The target was a DUF2141 domain-containing protein from Caulobacteraceae.

Target sequence, which may be one domain of the protein: MLKTLSLAVAMTLSATGAAAAELTLEFPEVGGGGQVSIAVFDNGEGWLRRTRPVWAETRAVGAGPIRVTRDLPPGAYAVMAYHDRNANGRLDTLPVGLPTEAYGFSNNSRGLFGPPAWRQAAFQLTGSGARQLIRLR

Starting minibinder sequence: DDEVEEAIEAMMRMLKRMMKVILKIKRRRSGDEDDEEEEEEEEVEEALEGIDDETLDILIEELNRLYINFWFLLFIRRNS

Here is the predicted structure of the unmutated complex.
């Protein structure tokens, strides 16, 4: 009875307001200092153009894996992340050496000739939540 | 600022071309029918032709890693 009422309220609020579901991102085996920059997109155009992520966050690398959580509306999402070992976060001139930072994408997807396409990286966040374990390499 | 981004994009174009040449070689070695061939890449293709498939796979992986790293540098620049 209580679950049935909650479902009806959630459907009503979705028609007139926002519902939220918990997205959890985990990055195991991160070491060597620096920071991990994370960006989450809710559409293919933003993914392709690298613009207007719905959630972006930077976490310092500590002794263990990184775990971050955010409440977002149900829908399709894709995640990109990279490990900035120098924590410089900017490019004023050409890199002195060739860049070799670790990176990863949702679904542990890989692209050839670049990052994976939206369809490869996208996953569904449902009302029960979603969890993405992303290896940075 | 614009000069740095243009240089990064030029490097990314070169890396992509190198990966395409490697894939062409591997496709030809596997017996697939050739697609259209670009003449201006013959010198690079000839230089790579002596490298075995296992080493070519490693080279593609490293080239793609560089490409994606440059891609992230553009992302950082555009969002900072």

Binding was never measured, and every structure and outcome described here is a computational prediction.

## Step 1: Val4Glu

Val4, in helix 1 of the binder, lay against target Leu91, Asp92 and Thr93. Its mutation to glutamate left computed binding about the same, and the starting design remained the incumbent, the best design so far and the basis for the next step. Glu4 only grazed target Leu91, and binder Arg77 lost its hydrogen bond to that residue's backbone, suggesting that these contacts contributed little.

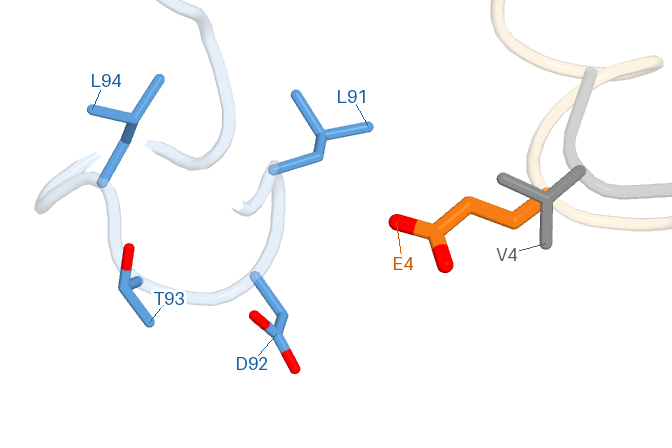
Val4Glu beside target Leu91, Asp92 and Thr93, with the old side chain in gray, the new one in orange and target residues in blue. Dashes in these pictures mark polar contacts in a single prediction; a bond that most other predictions lack is treated as absent in the text.

## Step 2: Asn69Asp and Phe72Trp

In binder helix 3, Asn69 touched target Pro99, Thr100 and Glu101 and hydrogen-bonded to the Glu101 backbone, while Phe72 sat among target Met80, Ala81, Tyr82, Tyr103 and Phe105. The double mutant was predicted to bind far worse and was dropped. It could not be placed reliably on the target. Aspartate cannot donate a side-chain hydrogen bond as asparagine does, and tryptophan may have overfilled the pocket, but either mutation could have been responsible.

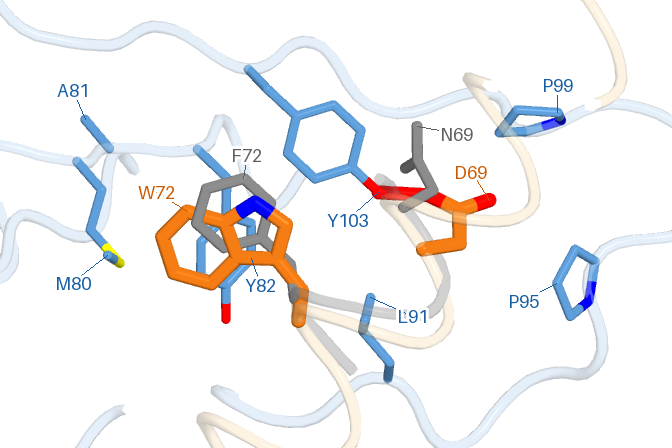
Phe72Trp and Asn69Asp, with target Met80, Tyr82, Pro99 and Tyr103.

## Step 3: Asn64Ser and Leu73Lys

Binder Asn64, also in helix 3, touched target Leu112 and hydrogen-bonded to the backbone of Gly111 and Phe113; binder Leu73 rested on target Pro99. With both mutated, computed binding went up, and this design became the incumbent. Ser64 met target Phe113 and bonded to the Gly114 backbone, Lys73 hydrogen-bonded to target Tyr82, and binder Arg65 gained contacts with target Glu101 and Tyr103. The rearranged hydrogen bonds may have outweighed some lost packing elsewhere, although neither mutation could be credited alone.

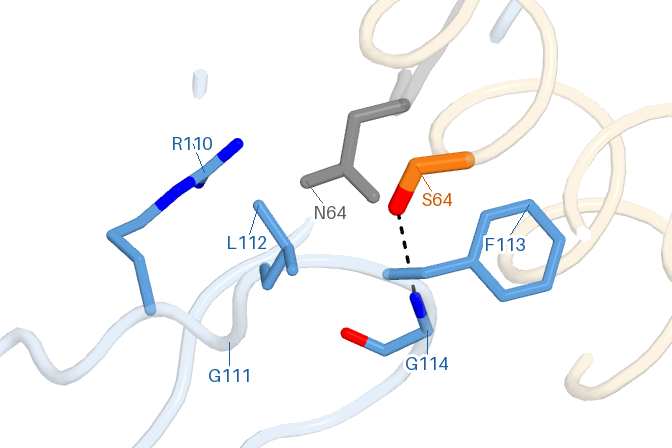
Asn64Ser alongside the target loop from Arg110 to Gly114.

## Step 4: Met12Asn

Met12, in binder helix 1, made only glancing contact with target Arg50. Asparagine here was computed to be unfavorable and was not retained. It formed no consistent contact with the target. So small a change at the interface hardly explains the result; asparagine, a poor helix former, may instead have unsettled the binder's own fold.

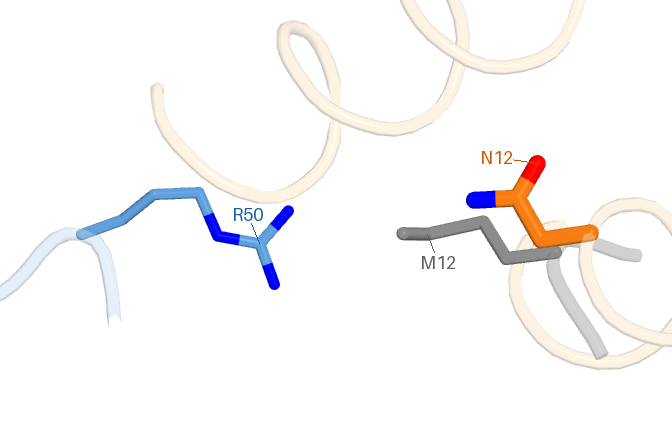
Met12Asn near target Arg50.

## Step 5: Ile68Val

Ile68, in binder helix 3, nestled against target Tyr103, Gly114 and Pro115. Shortening it to valine made no appreciable difference to predicted binding, and the incumbent stood. Val68 reached the same residues, so a slightly smaller branched, nonpolar side chain apparently sufficed.

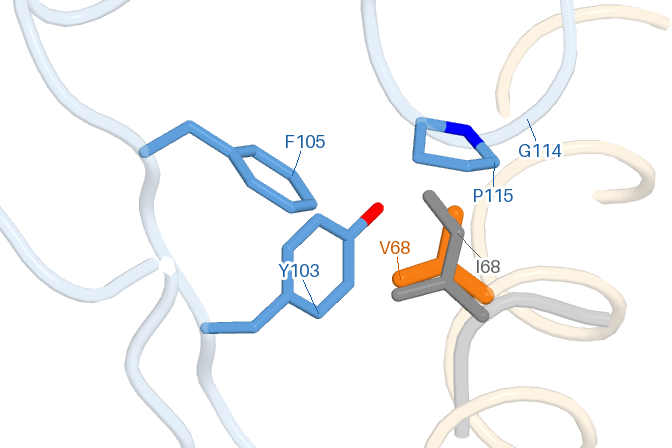
Ile68Val among target Tyr103, Phe105, Gly114 and Pro115.

## Step 6: Met19Phe

From helix 1, binder Met19 touched Phe113 in a target loop. With phenylalanine in its place, the design was predicted to bind far more tightly and became the incumbent. Phe19 contacted both Leu112 and Phe113 of the target, and binder Leu66 gained a contact with target Thr100. A flat, rigid aromatic ring probably complemented Phe113 better than the flexible methionine had.

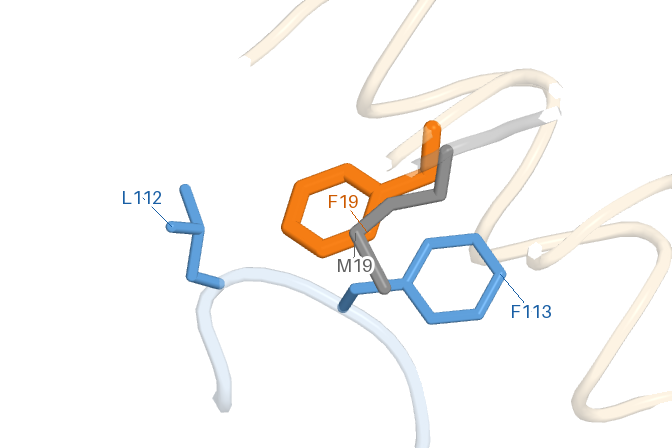
Met19Phe next to target Leu112 and Phe113.

## Step 7: Trp71Ser

The bulky Trp71 of binder helix 3 leaned on target Arg50 and Met80. When it was replaced by serine, the modelled interaction got stronger, and the mutation was carried forward. Ser71 merely brushed Arg50, but binder Leu66 exchanged target Thr100 for Leu98 and Pro99, and binder Asn69 regained Pro99. Other contacts lapsed, including that of binder Ile8 with target Leu91. Removing the large ring may have let the helix settle more comfortably against the Pro99 loop.

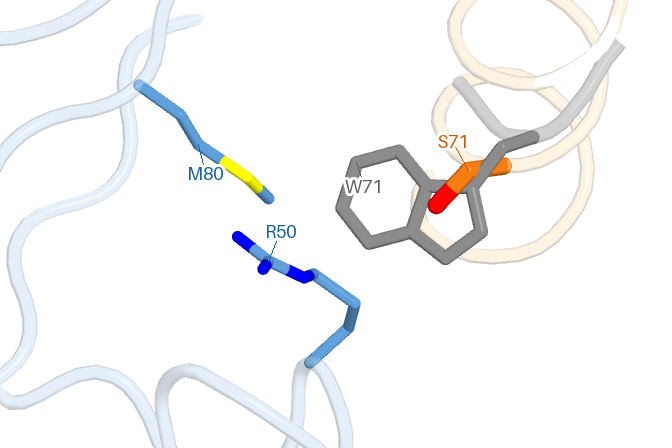
Trp71Ser with target Arg50 and Met80.

## Step 8: Phe19Leu and Arg65Trp

Binder Phe19 lay against target Leu112 and Phe113, while Arg65, in binder helix 3, touched target Tyr103 and hydrogen-bonded to the Arg137 backbone. Mutating both sent computed binding sharply down, and the incumbent was kept. No dependable binding arrangement emerged. The pair removed an aromatic ring at one site and put a bulky ring in place of a long, flexible hydrogen-bond donor at the other; their effects could not be separated.

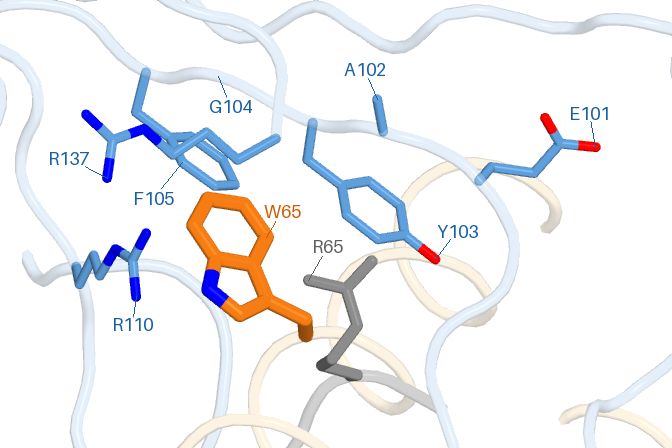
Arg65Trp near target Glu101, Tyr103 and Arg137.

## Step 9: Phe72Ile

Binder Phe72 occupied the pocket formed by target strand residues Met80, Ala81, Tyr82, Tyr103 and Phe105. The isoleucine variant was predicted to bind more weakly and was set aside. Ile72 reached only Tyr82, and binder Asn69 no longer packed against target Glu101. Hydrophobicity alone seemed insufficient, as the shorter, branched side chain could not span the pocket.

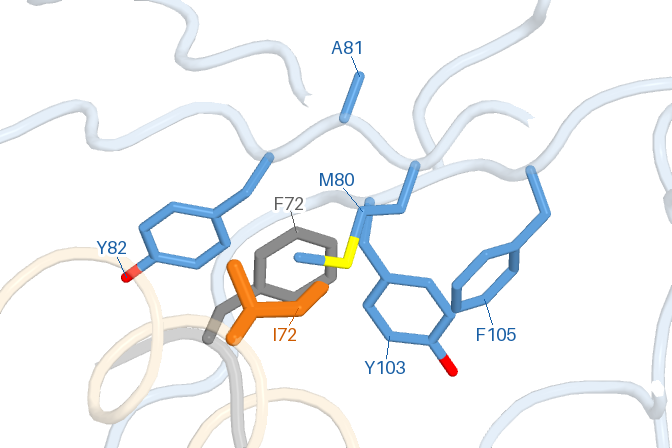
Phe72Ile among target Met80, Ala81, Tyr82, Tyr103 and Phe105.

## Step 10: Ile68Met and Lys73Leu

In the incumbent, Ile68 touched target Tyr103, Phe105, Gly114 and Pro115, and Lys73 bonded to target Tyr82 while resting on Pro99. Methionine at 68, combined with the original leucine at 73, was computed to be strongly unfavorable, and neither was kept. Met68 retained the same partners, but Leu73 lost the hydrogen bond and met target Leu91 instead. Binder Leu66 and Asn69 both lost contact with target Pro99. A looser hold on Tyr82 and that loop was a plausible cause, though the blame could not be assigned to one mutation.

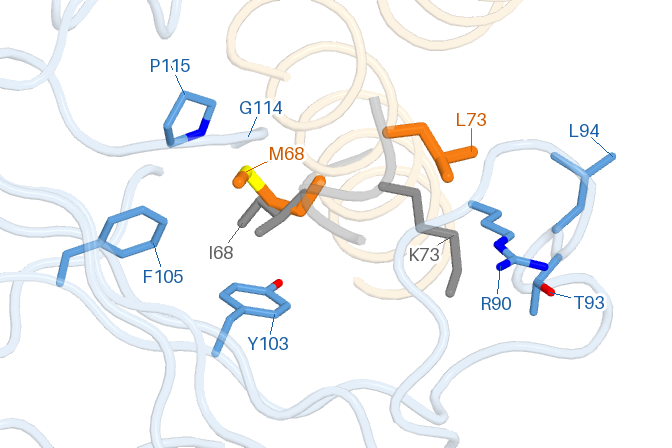
Ile68Met and Lys73Leu, with target Thr93, Leu94, Tyr103, Phe105 and Pro115.

## Step 11: Glu62Ile and Tyr67Gln

In binder helix 3, Glu62 had no lasting target contact, whereas Tyr67 covered target Phe113, Gly114 and Pro115. The modelled interaction got weaker with the two mutations, leaving the incumbent in place. Ile62 likewise found no partner, Gln67 lost Pro115, and binder Phe70 and Lys73 came away from target Pro99. Loss of the tyrosine ring seemed the likelier cause, although an indirect effect of Ile62 was not excluded.

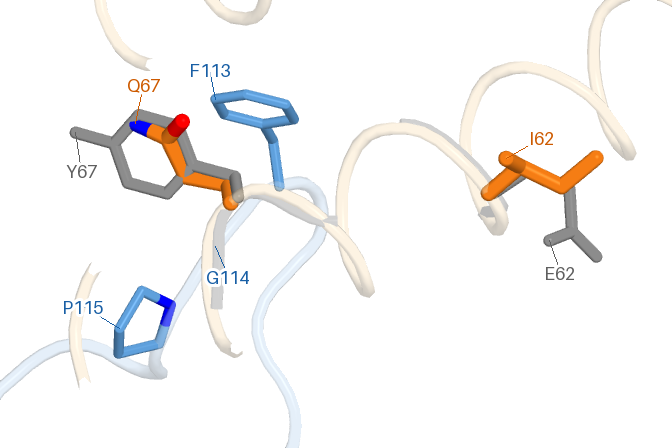
Tyr67Gln and Glu62Ile, with target Phe113, Gly114 and Pro115.

## Step 12: Leu66Met

Leu66, in binder helix 3, sat against target Leu98 and Pro99. The methionine variant was predicted to bind about as well as the incumbent and did not replace it. Met66 held no persistent target contact, and binder Lys73 lost its contact with Pro99, so this packing appeared dispensable.

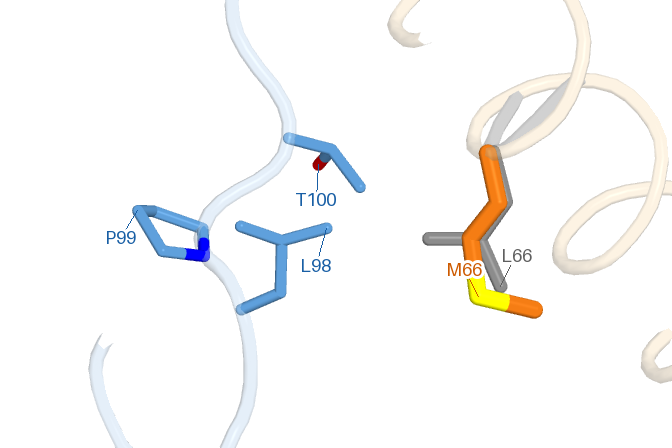
Leu66Met beside target Leu98, Pro99 and Thr100.

## Step 13: Leu63Phe

Binder Leu63, in helix 3, only skimmed target Phe113. Phenylalanine was computed to be roughly neutral and was not adopted. Its contact was just as marginal, suggesting that this position was poorly placed for a ring to engage Phe113.

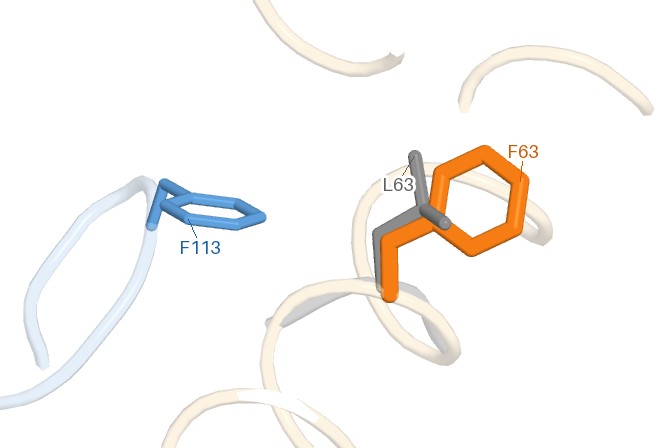
Leu63Phe near target Phe113.

## Step 14: Arg65Leu

Binder Arg65 lay along target Tyr103 and hydrogen-bonded to the Arg137 backbone. With leucine substituted, computed binding went down, so arginine stayed. Leu65 still touched Tyr103 but could not form the hydrogen bond, and the binder shifted. Despite some new contacts, its Phe19, Ile68 and Asn69 lost target Leu112, Phe105 and Thr100, respectively. The arginine probably helped to hold the binder in register.

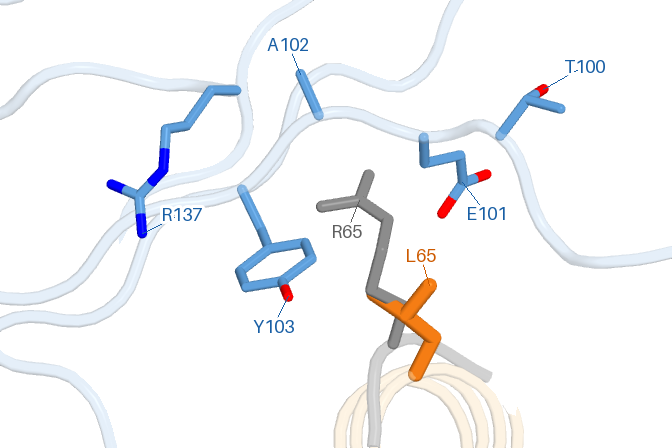
Arg65Leu with target Glu101, Tyr103 and Arg137.

## Step 15: Phe75Tyr

Near the end of binder helix 3, Phe75 contacted target Ala39, Arg50, Pro53 and Met80. Tyrosine left the modelled interaction essentially unchanged, and the incumbent was retained. Tyr75 kept all of these partners except Pro53. The ring common to both residues presumably did the work, with the hydroxyl adding no net benefit.

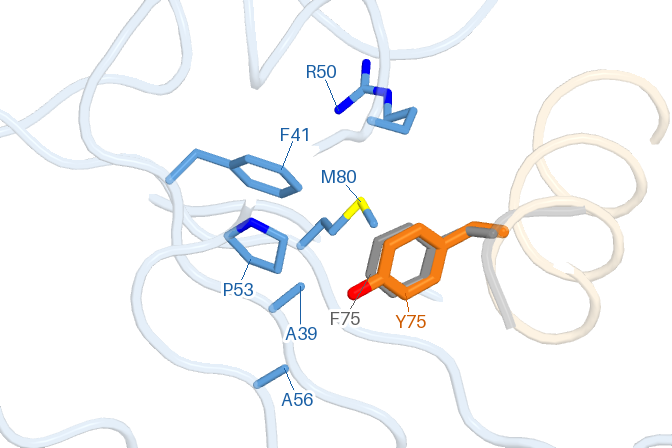
Phe75Tyr among target Ala39, Arg50, Pro53 and Met80.

## Step 16: Asp52Ser and Leu66Met

Asp52, in a binder loop, had no regular target partner, while binder Leu66 touched target Leu98 and Pro99. Computed binding stayed about level when both were mutated, and neither change was carried forward. Ser52 also remained unengaged, Met66 touched only Pro99, and binder Asn69 and Lys73 lost some packing against the same target loop. As in step 12, position 66 appeared to tolerate methionine.

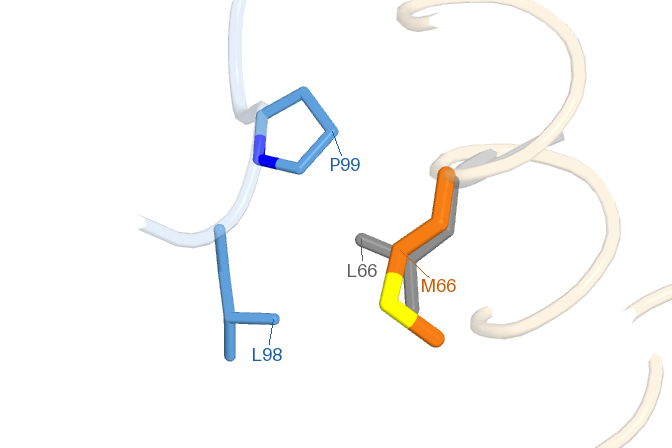
Leu66Met next to target Leu98 and Pro99.

## Step 17: Ile68Gln

Binder Ile68 filled the space bordered by target Tyr103, Phe105, Gly114 and Pro115. The glutamine variant was predicted to bind worse and was discarded. Gln68 lost Phe105, and neighboring binder Tyr67 lost target Pro115. A polar amide probably suited this largely nonpolar site less well than isoleucine or valine, since burying it costs hydrogen bonds to water.

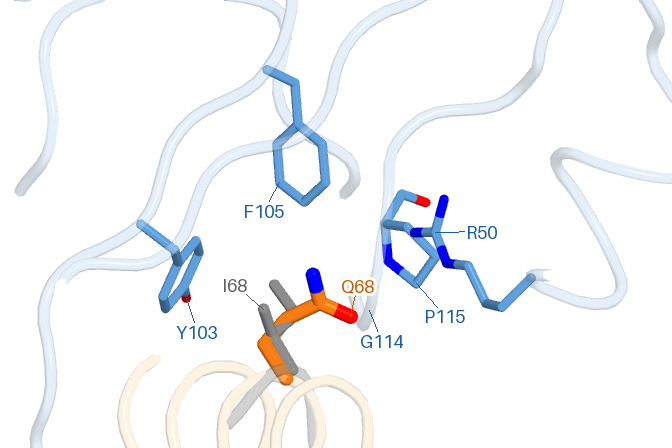
Ile68Gln with target Tyr103, Phe105, Gly114 and Pro115.

## Step 18: Ile68Pro

The same binder isoleucine, between the target's Tyr103 and Phe105 rings and its Gly114 and Pro115, was next changed to proline. The modelled interaction became far weaker, and Ile68 was retained. The variant had no trustworthy position on the target. Proline lacks a backbone amide hydrogen and likely distorted helix 3 in the middle of its binding face.

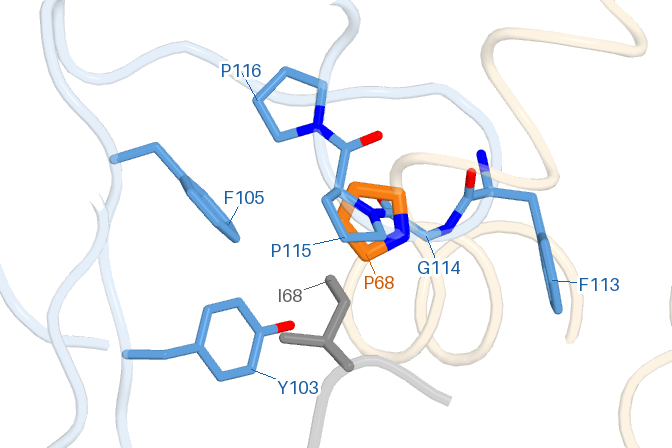
Ile68Pro superimposed on the incumbent's pose, with target Tyr103, Phe105, Gly114 and Pro115.

## Step 19: Phe19Tyr

Binder Phe19 contacted target Leu112 and Phe113. With tyrosine there, predicted binding was much the same, and the incumbent stood. Tyr19 kept Phe113 but not Leu112, which suggested that the gain in step 6 came mainly from setting an aromatic ring against Phe113.

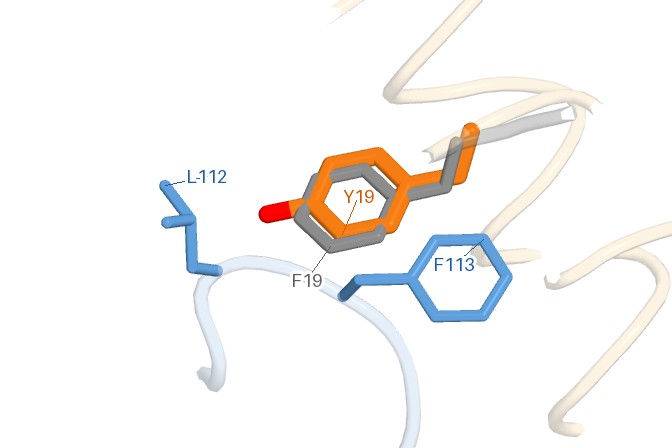
Phe19Tyr beside target Leu112 and Phe113.

## The final design and the target's preferences

The best design overall was the incumbent established in step 7, which carried Met19Phe, Asn64Ser, Trp71Ser and Leu73Lys. It was predicted to bind far better than the starting design, and its interface was modelled with confidence.

Final minibinder sequence: DDEVEEAIEAMMRMLKRMFKVILKIKRRRSGDEDDEEEEEEEEVEEALEGIDDETLDILIEELSRLYINFSFKLFIRRNS

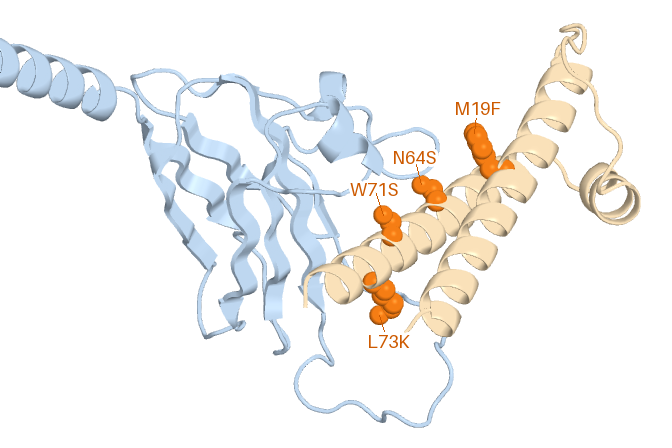
The final complex, with the target in pale blue, the binder in pale orange and the side chains that differ from the start as orange spheres.

The predictions favored an interface carried by binder helix 3 and supported by phenylalanine or tyrosine at position 19 of helix 1, against target Phe113. At its center they favored phenylalanine at 72, spanning the target pocket around Met80, Tyr82 and Phe105, and isoleucine or valine at 68, against target Tyr103 and Pro115. Either phenylalanine or tyrosine served at 75, near target Ala39 and Met80. Tyrosine at 67 probably helped to cover the target's Phe113 loop, although it was never mutated alone.

Around this nonpolar core, the predictions favored side chains able to form hydrogen bonds. The clearest case was binder Arg65, reaching the backbone of target Arg137. Binder Ser64 and Asn69 bonded to the backbone of target Gly114 and Glu101, respectively, and binder Lys73 to target Tyr82, but the evidence for these came from paired mutations. At 71, a small serine was preferred to tryptophan, while positions 4, 63 and 66 were indifferent to the substitutions tried.

The predictions disfavored proline or glutamine at 68, isoleucine at 72, leucine at 65 and asparagine at 12, and cast suspicion on tryptophan at 65 and 72, each tested only in a pair. Overall, they favored nonpolar side chains matched in shape to their sites, flanked by hydrogen bonds and presented on intact helices.